User: The target is a DRBM domain-containing protein from Rhizoctonia solani: MTDSEFNRRPGGYRFPAFTSPAHTWSSVVQEWADRKRIHIDFRIYESGPPHALTFTAIPSINGVLHPEYQGVGSNVRVAKNQASERIGHSGHC

The starting binder is a nanobody: QVQLQESGGGLVQAGGSLRLSCAASGNIDVRDSMGWYRQAPGKEREFVAAILRGGKIDYADSVKGRFTISRDNAKNTVYLQMNSLKPEDTAVYYCASLRYGYWGQGTQVTVSS

Structure prediction before any mutation:
């Protein structure tokens, strides 16, 4: 578990119900971050054979890398979305 | 909005050659991992070639020695040189940004016997 200000937050943010295609974990977590003035970016790693590449997105929250919230997918958008879901479910938003 | 645009497809006789182009725009940088895929009628889309961010290249066994993937970073364009074409190469060819999961609209290649 990463020792960080994020992992010490009390949580309590209510994410919207996903009632439209525009609602993804990536979009709702970015909106949360914007509202809280928290900077999120991702370190992207690519692995596997060229015909079956895998992408891993490890979030950085206010400059602190959080491997425990990493996401994995067939492209960066899927990997970031999974990482964002893990952030959203962390209980620290 | 189209961020990958294939061109260069057409009708060609068996044994002939074609060069496909894939012009990338917007946030797509062809220095990232890029690929070519194809889909024949009634079949699933299949891998043809990829060029990775680090420059590593791979080909499907069915095209090795006949097809060459390359890129021109200044033009933000990926190419597929197809030589010694066979009727079984007939398909719609798609360019893909592997990093972002974007696909072009495709270009038809038809190889007549």
């Amino acid at each position: 578990m990463t020792d960080s200000e994020f992992n010490r937050r009390p949580g309590g943010y209510r994410f919207p119900a996903f009632t439209s295609p525009a609602h993804t974990w990536s979009s709702v977590v970015q909106e949360w971050a914007d509202r809280k003035r928290i900077h999120i970016d991702f370190r992207i790693y690519e692995s596997g054979p060229p015909h079956a590449l895998t992408f891993t997105a490890i979030p950085s929250i206010n400059g602190v890398l959080h491997p425990e919230y990493q996401g994995v997918g067939s492209n960066v958008r899927v990997a970031k979305n999974q990482a964002s879901e893990r952030i959203g479910h962390s209980g620290h938003c | 909005q189209v961020q990958l645009q294939e061109s260069g497809g057409g009708l060609v006789q068996a044994g002939g050659s074609l060069r496909l182009s894939c012009a990338a725009s917007g946030n797509i940088d062809v220095r990232d991992s890029m690929g070519w895929y194809r889909q024949a009628p009634g079949k699933e889309r299949e891998f043809v070639a990829a060029i990775l961010r680090g420059g590593k290249i791979d080909y499907a066994d069915s095209v090795k020695g006949r097809f060459t993937i390359s890129r021109d970073n200044a033009k933000n364009t990926v190419y597929l040189q197809m030589n010694s074409l066979k009727p079984e190469d007939t398909a719609v060819y798609y360019c893909a940004s592997l990093r972002y999961g974007y696909w072009g609209q495709g270009t038809q290649v038809t190889v007549s016997s």

Where do they meet?

Expert: All structures and binding outcomes here are computed predictions, not assay results. Numbering runs sequentially along each chain, without an antibody scheme.

The binder's Ala50, Leu52 and Asp58, in CDR2, gather around Pro50 in a target loop, and framework Phe47 meets target His51. Binder Leu52 and Leu98 touch target Leu53, while Ser33 in CDR1 hydrogen-bonds to target Glu46. In CDR3, Arg99 lies against target Phe55 and Val76, and Tyr102 against target Arg77.

User: The first round changes binder leucine 98 to tyrosine and glycine 101 to proline. What happens?

Expert: Predicted affinity falls sharply. Leu98 originally rests on target Leu53 and Gly101 grazes target Asn75, but the variant has no reliable placement. Either added bulk or a stiffened CDR3 could be responsible.

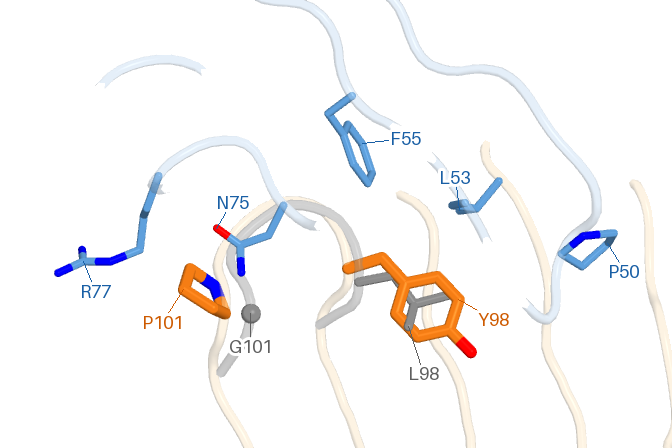
Leucine 98 to tyrosine and glycine 101 to proline are overlaid on the earlier pose, with old side chains gray, new ones orange, and target residues, including Leu53 and Asn75, blue. The close-ups each come from a single predicted structure, whose polar contacts are dashed; the discussion ignores those that don't recur across predictions.

User: What about aspartate 58 to phenylalanine with arginine 99 to tyrosine?

Expert: This variant is less likely to bind, by the model. The original residues touch target Pro50, Phe55 and Val76. With the new pose uncertain, neither substitution can be singled out.

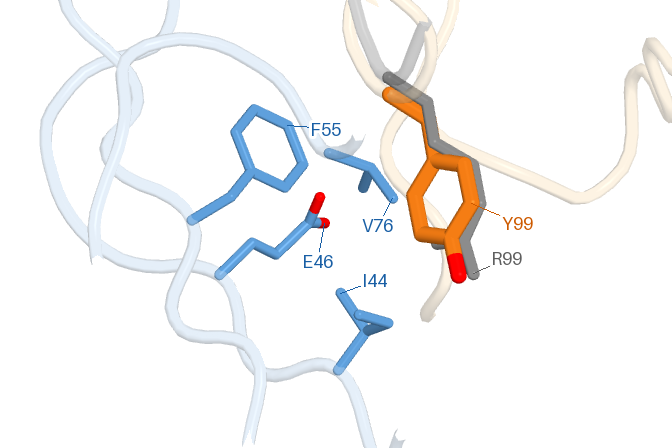
Arginine 99 to tyrosine is shown near target Phe55 and Val76.

User: And leucine 98 to valine?

Expert: Predicted affinity is about level. Valine keeps target Leu53 and adds Phe55, but binder Tyr102 loses its contact with target Arg77, perhaps cancelling the gain. The starting design remains the current lead.

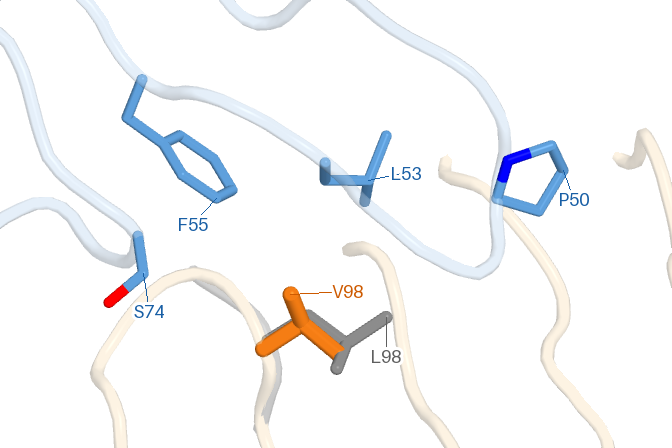
Leucine 98 to valine appears beside target Leu53 and Phe55.

User: What does aspartate 32 to asparagine do?

Expert: The predicted effect is essentially neutral. Neither residue at this CDR1 position makes lasting contact with the target, which probably explains why removing the charge matters little.

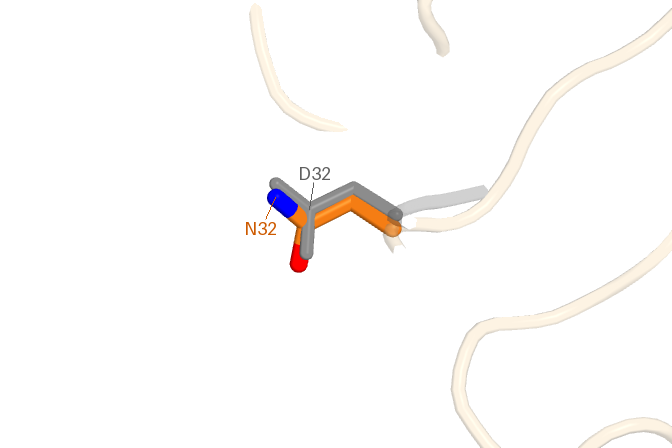
Aspartate 32 to asparagine has no target residue near enough to draw.

User: How does arginine 99 to threonine fare?

Expert: Predicted affinity falls. Arg99 lies against target Phe55 and Val76 and forms a backbone-to-backbone hydrogen bond with Val76. Threonine holds none of these, and the binder shifts. Its short, branched side chain may be unable to cover this hydrophobic patch.

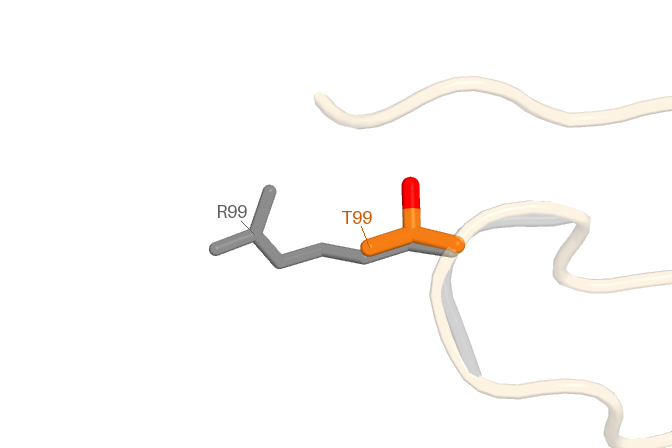
Arginine 99 to threonine is shown with the old binder overlaid on the new pose and no target residue in range.

User: Suppose a round takes serine 33 to arginine and leucine 98 to arginine.

Expert: The predicted effect is strongly negative. Ser33 bonds to target Glu46 and Leu98 touches target Leu53, whereas the variant finds no dependable pose. Arginine could in principle pair with that glutamate, but two long, charged side chains may crowd the site.

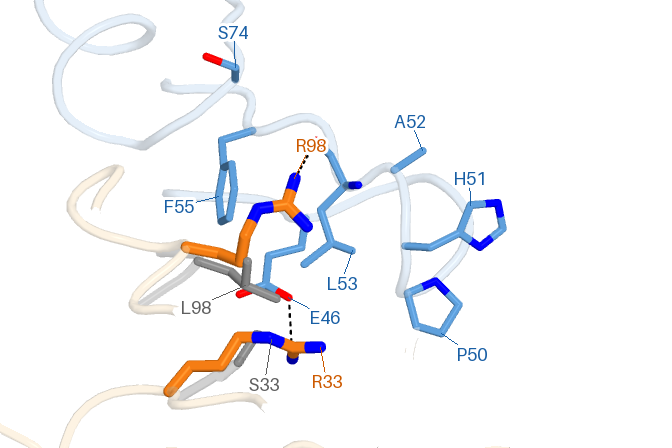
Serine 33 to arginine and leucine 98 to arginine appear with target Glu46, Leu53 and Phe55.

User: What follows from tyrosine 102 to arginine?

Expert: Binding becomes far less likely, by the model. The tyrosine lies against target Arg77, and aromatic rings suit arginine's flat, charged end. A second positive charge plausibly repels it, though the variant's pose is too uncertain to show this.

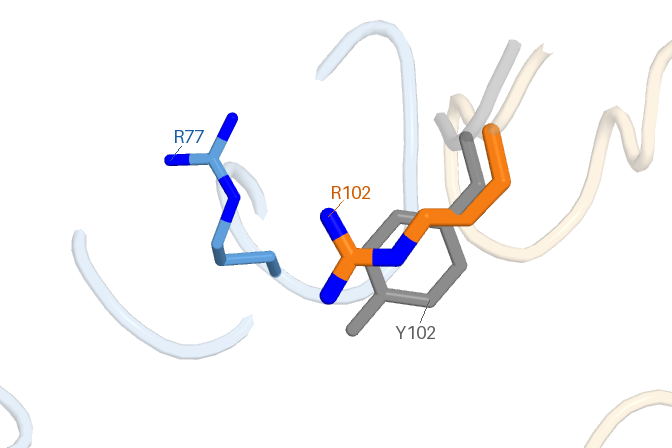
Tyrosine 102 to arginine is drawn beside target Arg77.

User: And aspartate 58 to serine plus arginine 99 to serine?

Expert: Predicted affinity falls steeply. No clear arrangement replaces the old contacts with target Pro50, Phe55 and Val76. Shortening residue 99 echoes the threonine round, but position 58 may contribute too.

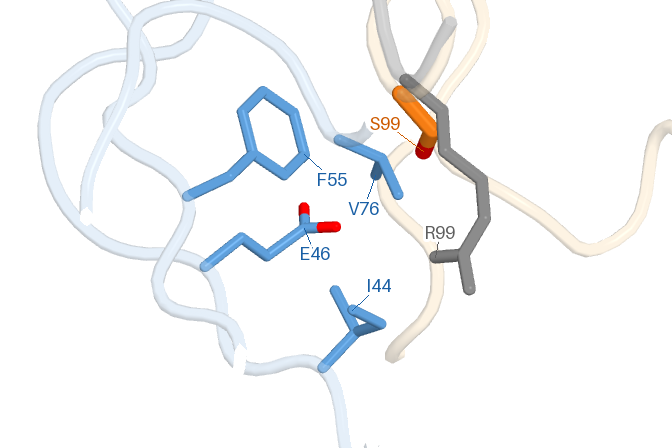
Arginine 99 to serine is shown with target Phe55 and Val76.

User: What about arginine 99 to tyrosine with tyrosine 100 to glutamine?

Expert: The pair is about as likely to bind as the current lead, by the model, and is not kept. Tyr99 preserves the contacts with target Phe55 and Val76, including the backbone bond. Where Tyr100 skims target Asn75 and Arg77, Gln100 makes a backbone hydrogen bond to the latter. Tyrosine can evidently fit at 99.

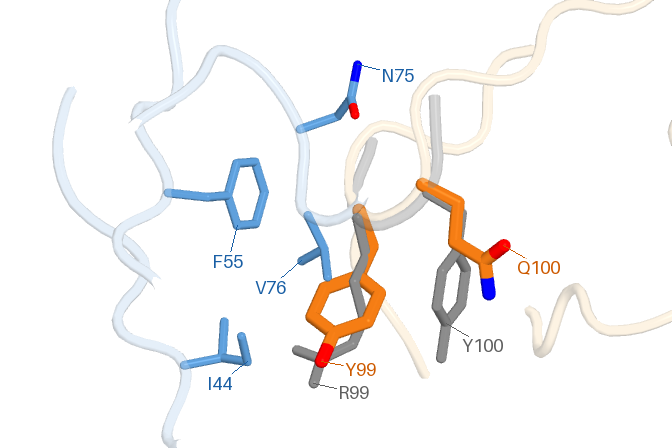
Arginine 99 to tyrosine and tyrosine 100 to glutamine appear near target Phe55, Asn75 and Val76.

User: How does leucine 98 to tyrosine do alone?

Expert: There is a large fall in predicted affinity. Leucine's contact with target Leu53 gives way to an unresolved pose, suggesting that a big, polar-tipped ring fits poorly. This substitution could account for the first round without help from proline.

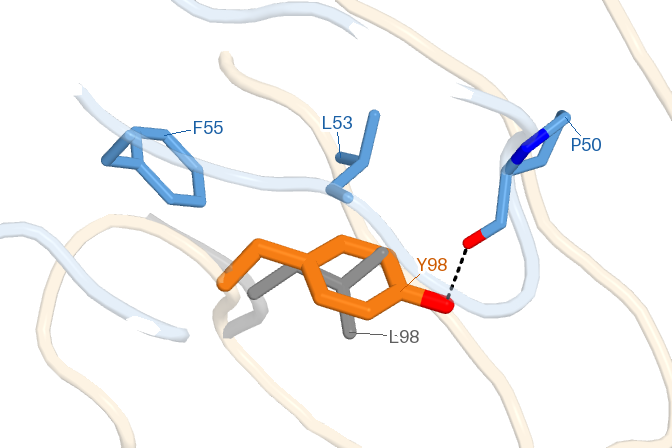
Leucine 98 to tyrosine is drawn with target Pro50, Leu53 and Phe55.

User: And alanine 50 to aspartate?

Expert: By the model, the design is much less likely to bind. Alanine's methyl group sits against target Pro50, and the variant cannot be placed reliably. Burying a charge against that nonpolar ring would probably be costly.

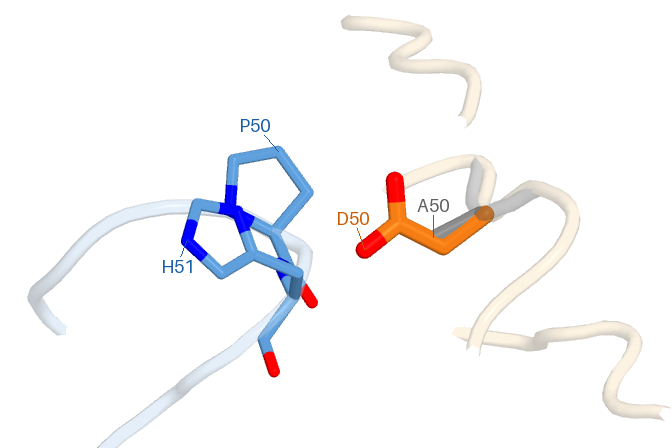
Alanine 50 to aspartate is overlaid on the earlier pose beside target Pro50 and His51.

User: What comes of leucine 52 to phenylalanine with tyrosine 100 to glutamate?

Expert: Their predicted effect is heavily negative. Leu52 nestles against target Pro50 and Leu53, while Tyr100 only brushes the target. The variant has no settled pose, so extra bulk at 52 and new charge at 100 both remain suspects.

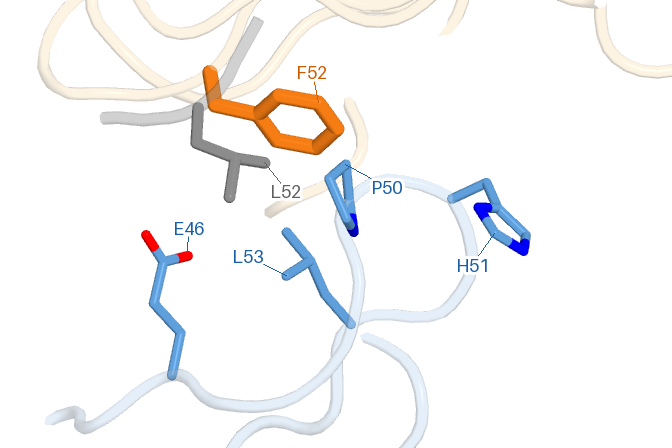
Leucine 52 to phenylalanine appears near target Pro50 and Leu53.

User: What about serine 33 to valine?

Expert: Predicted affinity falls a long way. Valine lacks the hydroxyl that lets serine bond to target Glu46, and no trustworthy pose emerges. That carboxylate seems to need a polar neighbor.

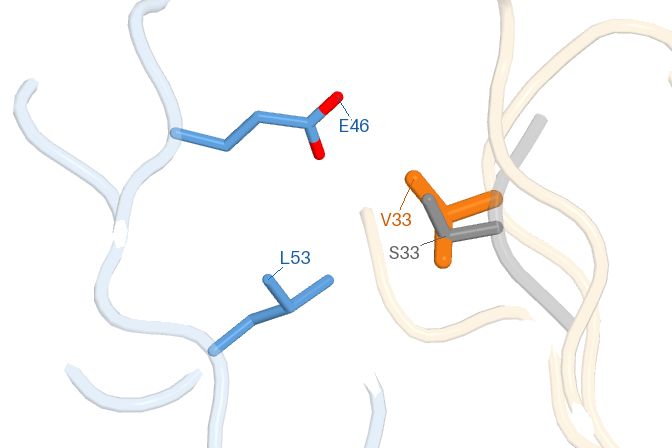
Serine 33 to valine is shown with target Glu46 and Leu53.

User: And leucine 98 to isoleucine?

Expert: Predicted affinity rises, making this the current lead. Isoleucine retains target Leu53 and adds Phe55, while binder Asp58 gains a hydrogen bond to target His51. Valine reaches the same two residues, but isoleucine does so without sacrificing the contact of binder Tyr102. Its extra carbon may fill the space better.

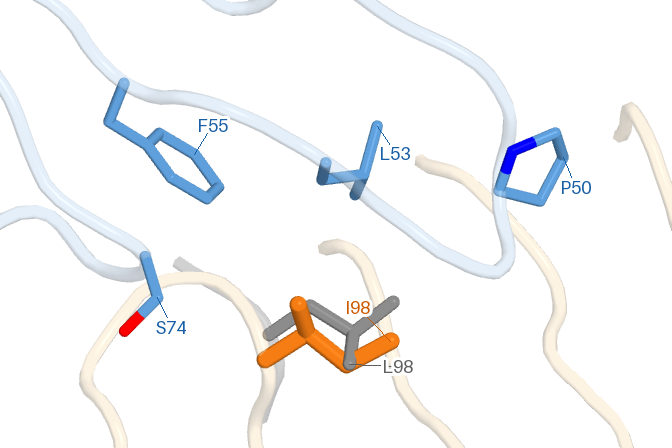
Leucine 98 to isoleucine appears beside target Leu53 and Phe55.

User: On that design, what do aspartate 58 to glycine and arginine 99 to tyrosine do?

Expert: The predicted effect is strongly positive, and both join Ile98 in the current lead. Tyr99 keeps arginine's contacts and backbone bond and also reaches target Ile44, spreading its ring across a hydrophobic patch. Gly58 gives up the bond to target His51 and hardly meets Pro50, but binder Phe47 now rests on that proline.

Tyr99 brings no gain in its earlier pairings, so any benefit may depend on Ile98 or on room freed by glycine.

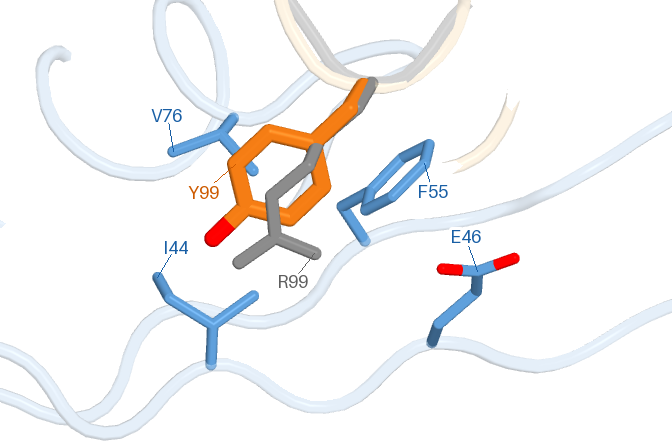
Arginine 99 to tyrosine is drawn with target Ile44, Phe55 and Val76.

User: How about glycine 101 to tryptophan?

Expert: The variant is far less likely to bind, by the model. In the current lead, Gly101 makes a backbone hydrogen bond to target Arg77; with tryptophan, the pose is undetermined. So close an approach may require glycine's small size or flexibility.

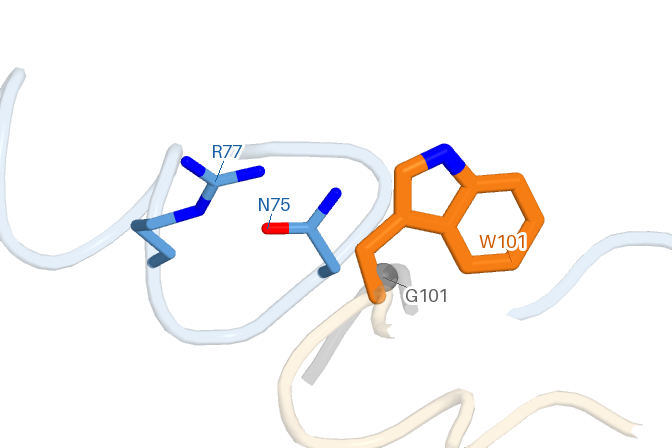
Glycine 101 to tryptophan is shown near target Asn75 and Arg77.

User: And glycine 58 to glutamate with tyrosine 100 to lysine?

Expert: Predicted affinity falls greatly. The binder adopts a different pose, in which residue 58 leaves target Pro50 for a salt bridge with target Arg43, a hydrogen bond to Tyr45 and packing against Tyr45 and Leu65. Binder residue 100 loses its backbone bond to target Arg77 and merely grazes Asp3. Attractive new contacts apparently cannot make up for the original fit.

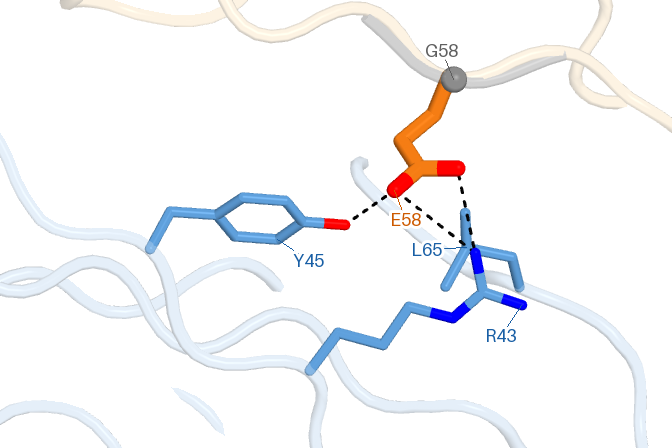
Glycine 58 to glutamate appears with target Arg43, Tyr45 and Leu65, with the old binder overlaid on the new pose.

User: What of isoleucine 98 to phenylalanine with tyrosine 102 to glutamine?

Expert: Together they have a large negative predicted effect. Ile98 covers target Leu53 and Phe55, and Tyr102 meets target Arg77, but the variant lacks a credible pose. Either adding a ring at 98 or removing one at 102 could explain it, judging by earlier rounds.

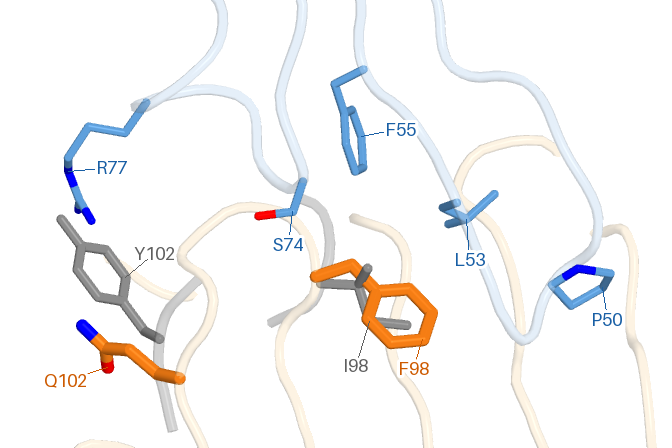
Isoleucine 98 to phenylalanine and tyrosine 102 to glutamine are drawn with target Leu53, Phe55 and Arg77.

User: And isoleucine 98 to leucine with tyrosine 99 to arginine?

Expert: Binding is less likely, by the model, so the current lead stands. Restoring these starting residues costs position 98 its contact with target Phe55, and position 99 its contact with target Ile44. Since Gly58 stays, it appears insufficient by itself to explain the whole improvement.

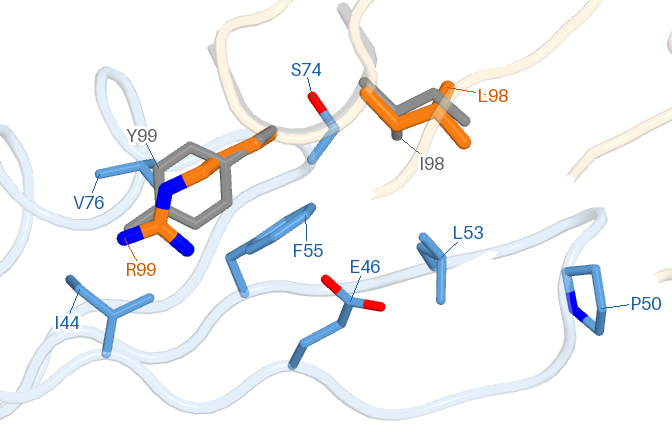
Isoleucine 98 to leucine and tyrosine 99 to arginine appear with target Ile44, Leu53 and Phe55.

User: Which design comes out best overall?

Expert: The one combining aspartate 58 to glycine, leucine 98 to isoleucine and arginine 99 to tyrosine: QVQLQESGGGLVQAGGSLRLSCAASGNIDVRDSMGWYRQAPGKEREFVAAILRGGKIGYADSVKGRFTISRDNAKNTVYLQMNSLKPEDTAVYYCASIYYGYWGQGTQVTVSS

Its predicted affinity is far above the starting design's, and its interface is modelled with confidence.

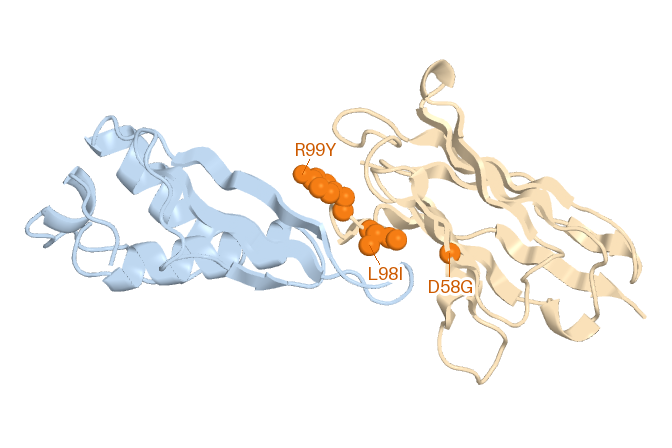
The whole final complex shows the target in pale blue, the binder in pale orange and the changed side chains as orange spheres.

User: What does this target want from a binder?

Expert: The predictions favor closely fitted nonpolar contacts in two places. Over target Ile44, Leu53, Phe55 and Val76, they prefer binder Ile98 and Tyr99, with Gly58 also present and the backbone bond to target Val76 intact. Around target Pro50, they favor keeping binder Phe47, a small nonpolar Ala50 and aliphatic Leu52, with binder Lys56 also making contact.

They also favor a small hydrogen-bonding serine at binder position 33 for target Glu46. Target Arg77 is best served by backbone bonds from binder Tyr100 and Gly101 and an aromatic ring at 102.

On the binder, the predictions argue against large rings at 98 or 101, short side chains at 99, negative charge at 50, positive charge at 102 and a nonpolar replacement at 33.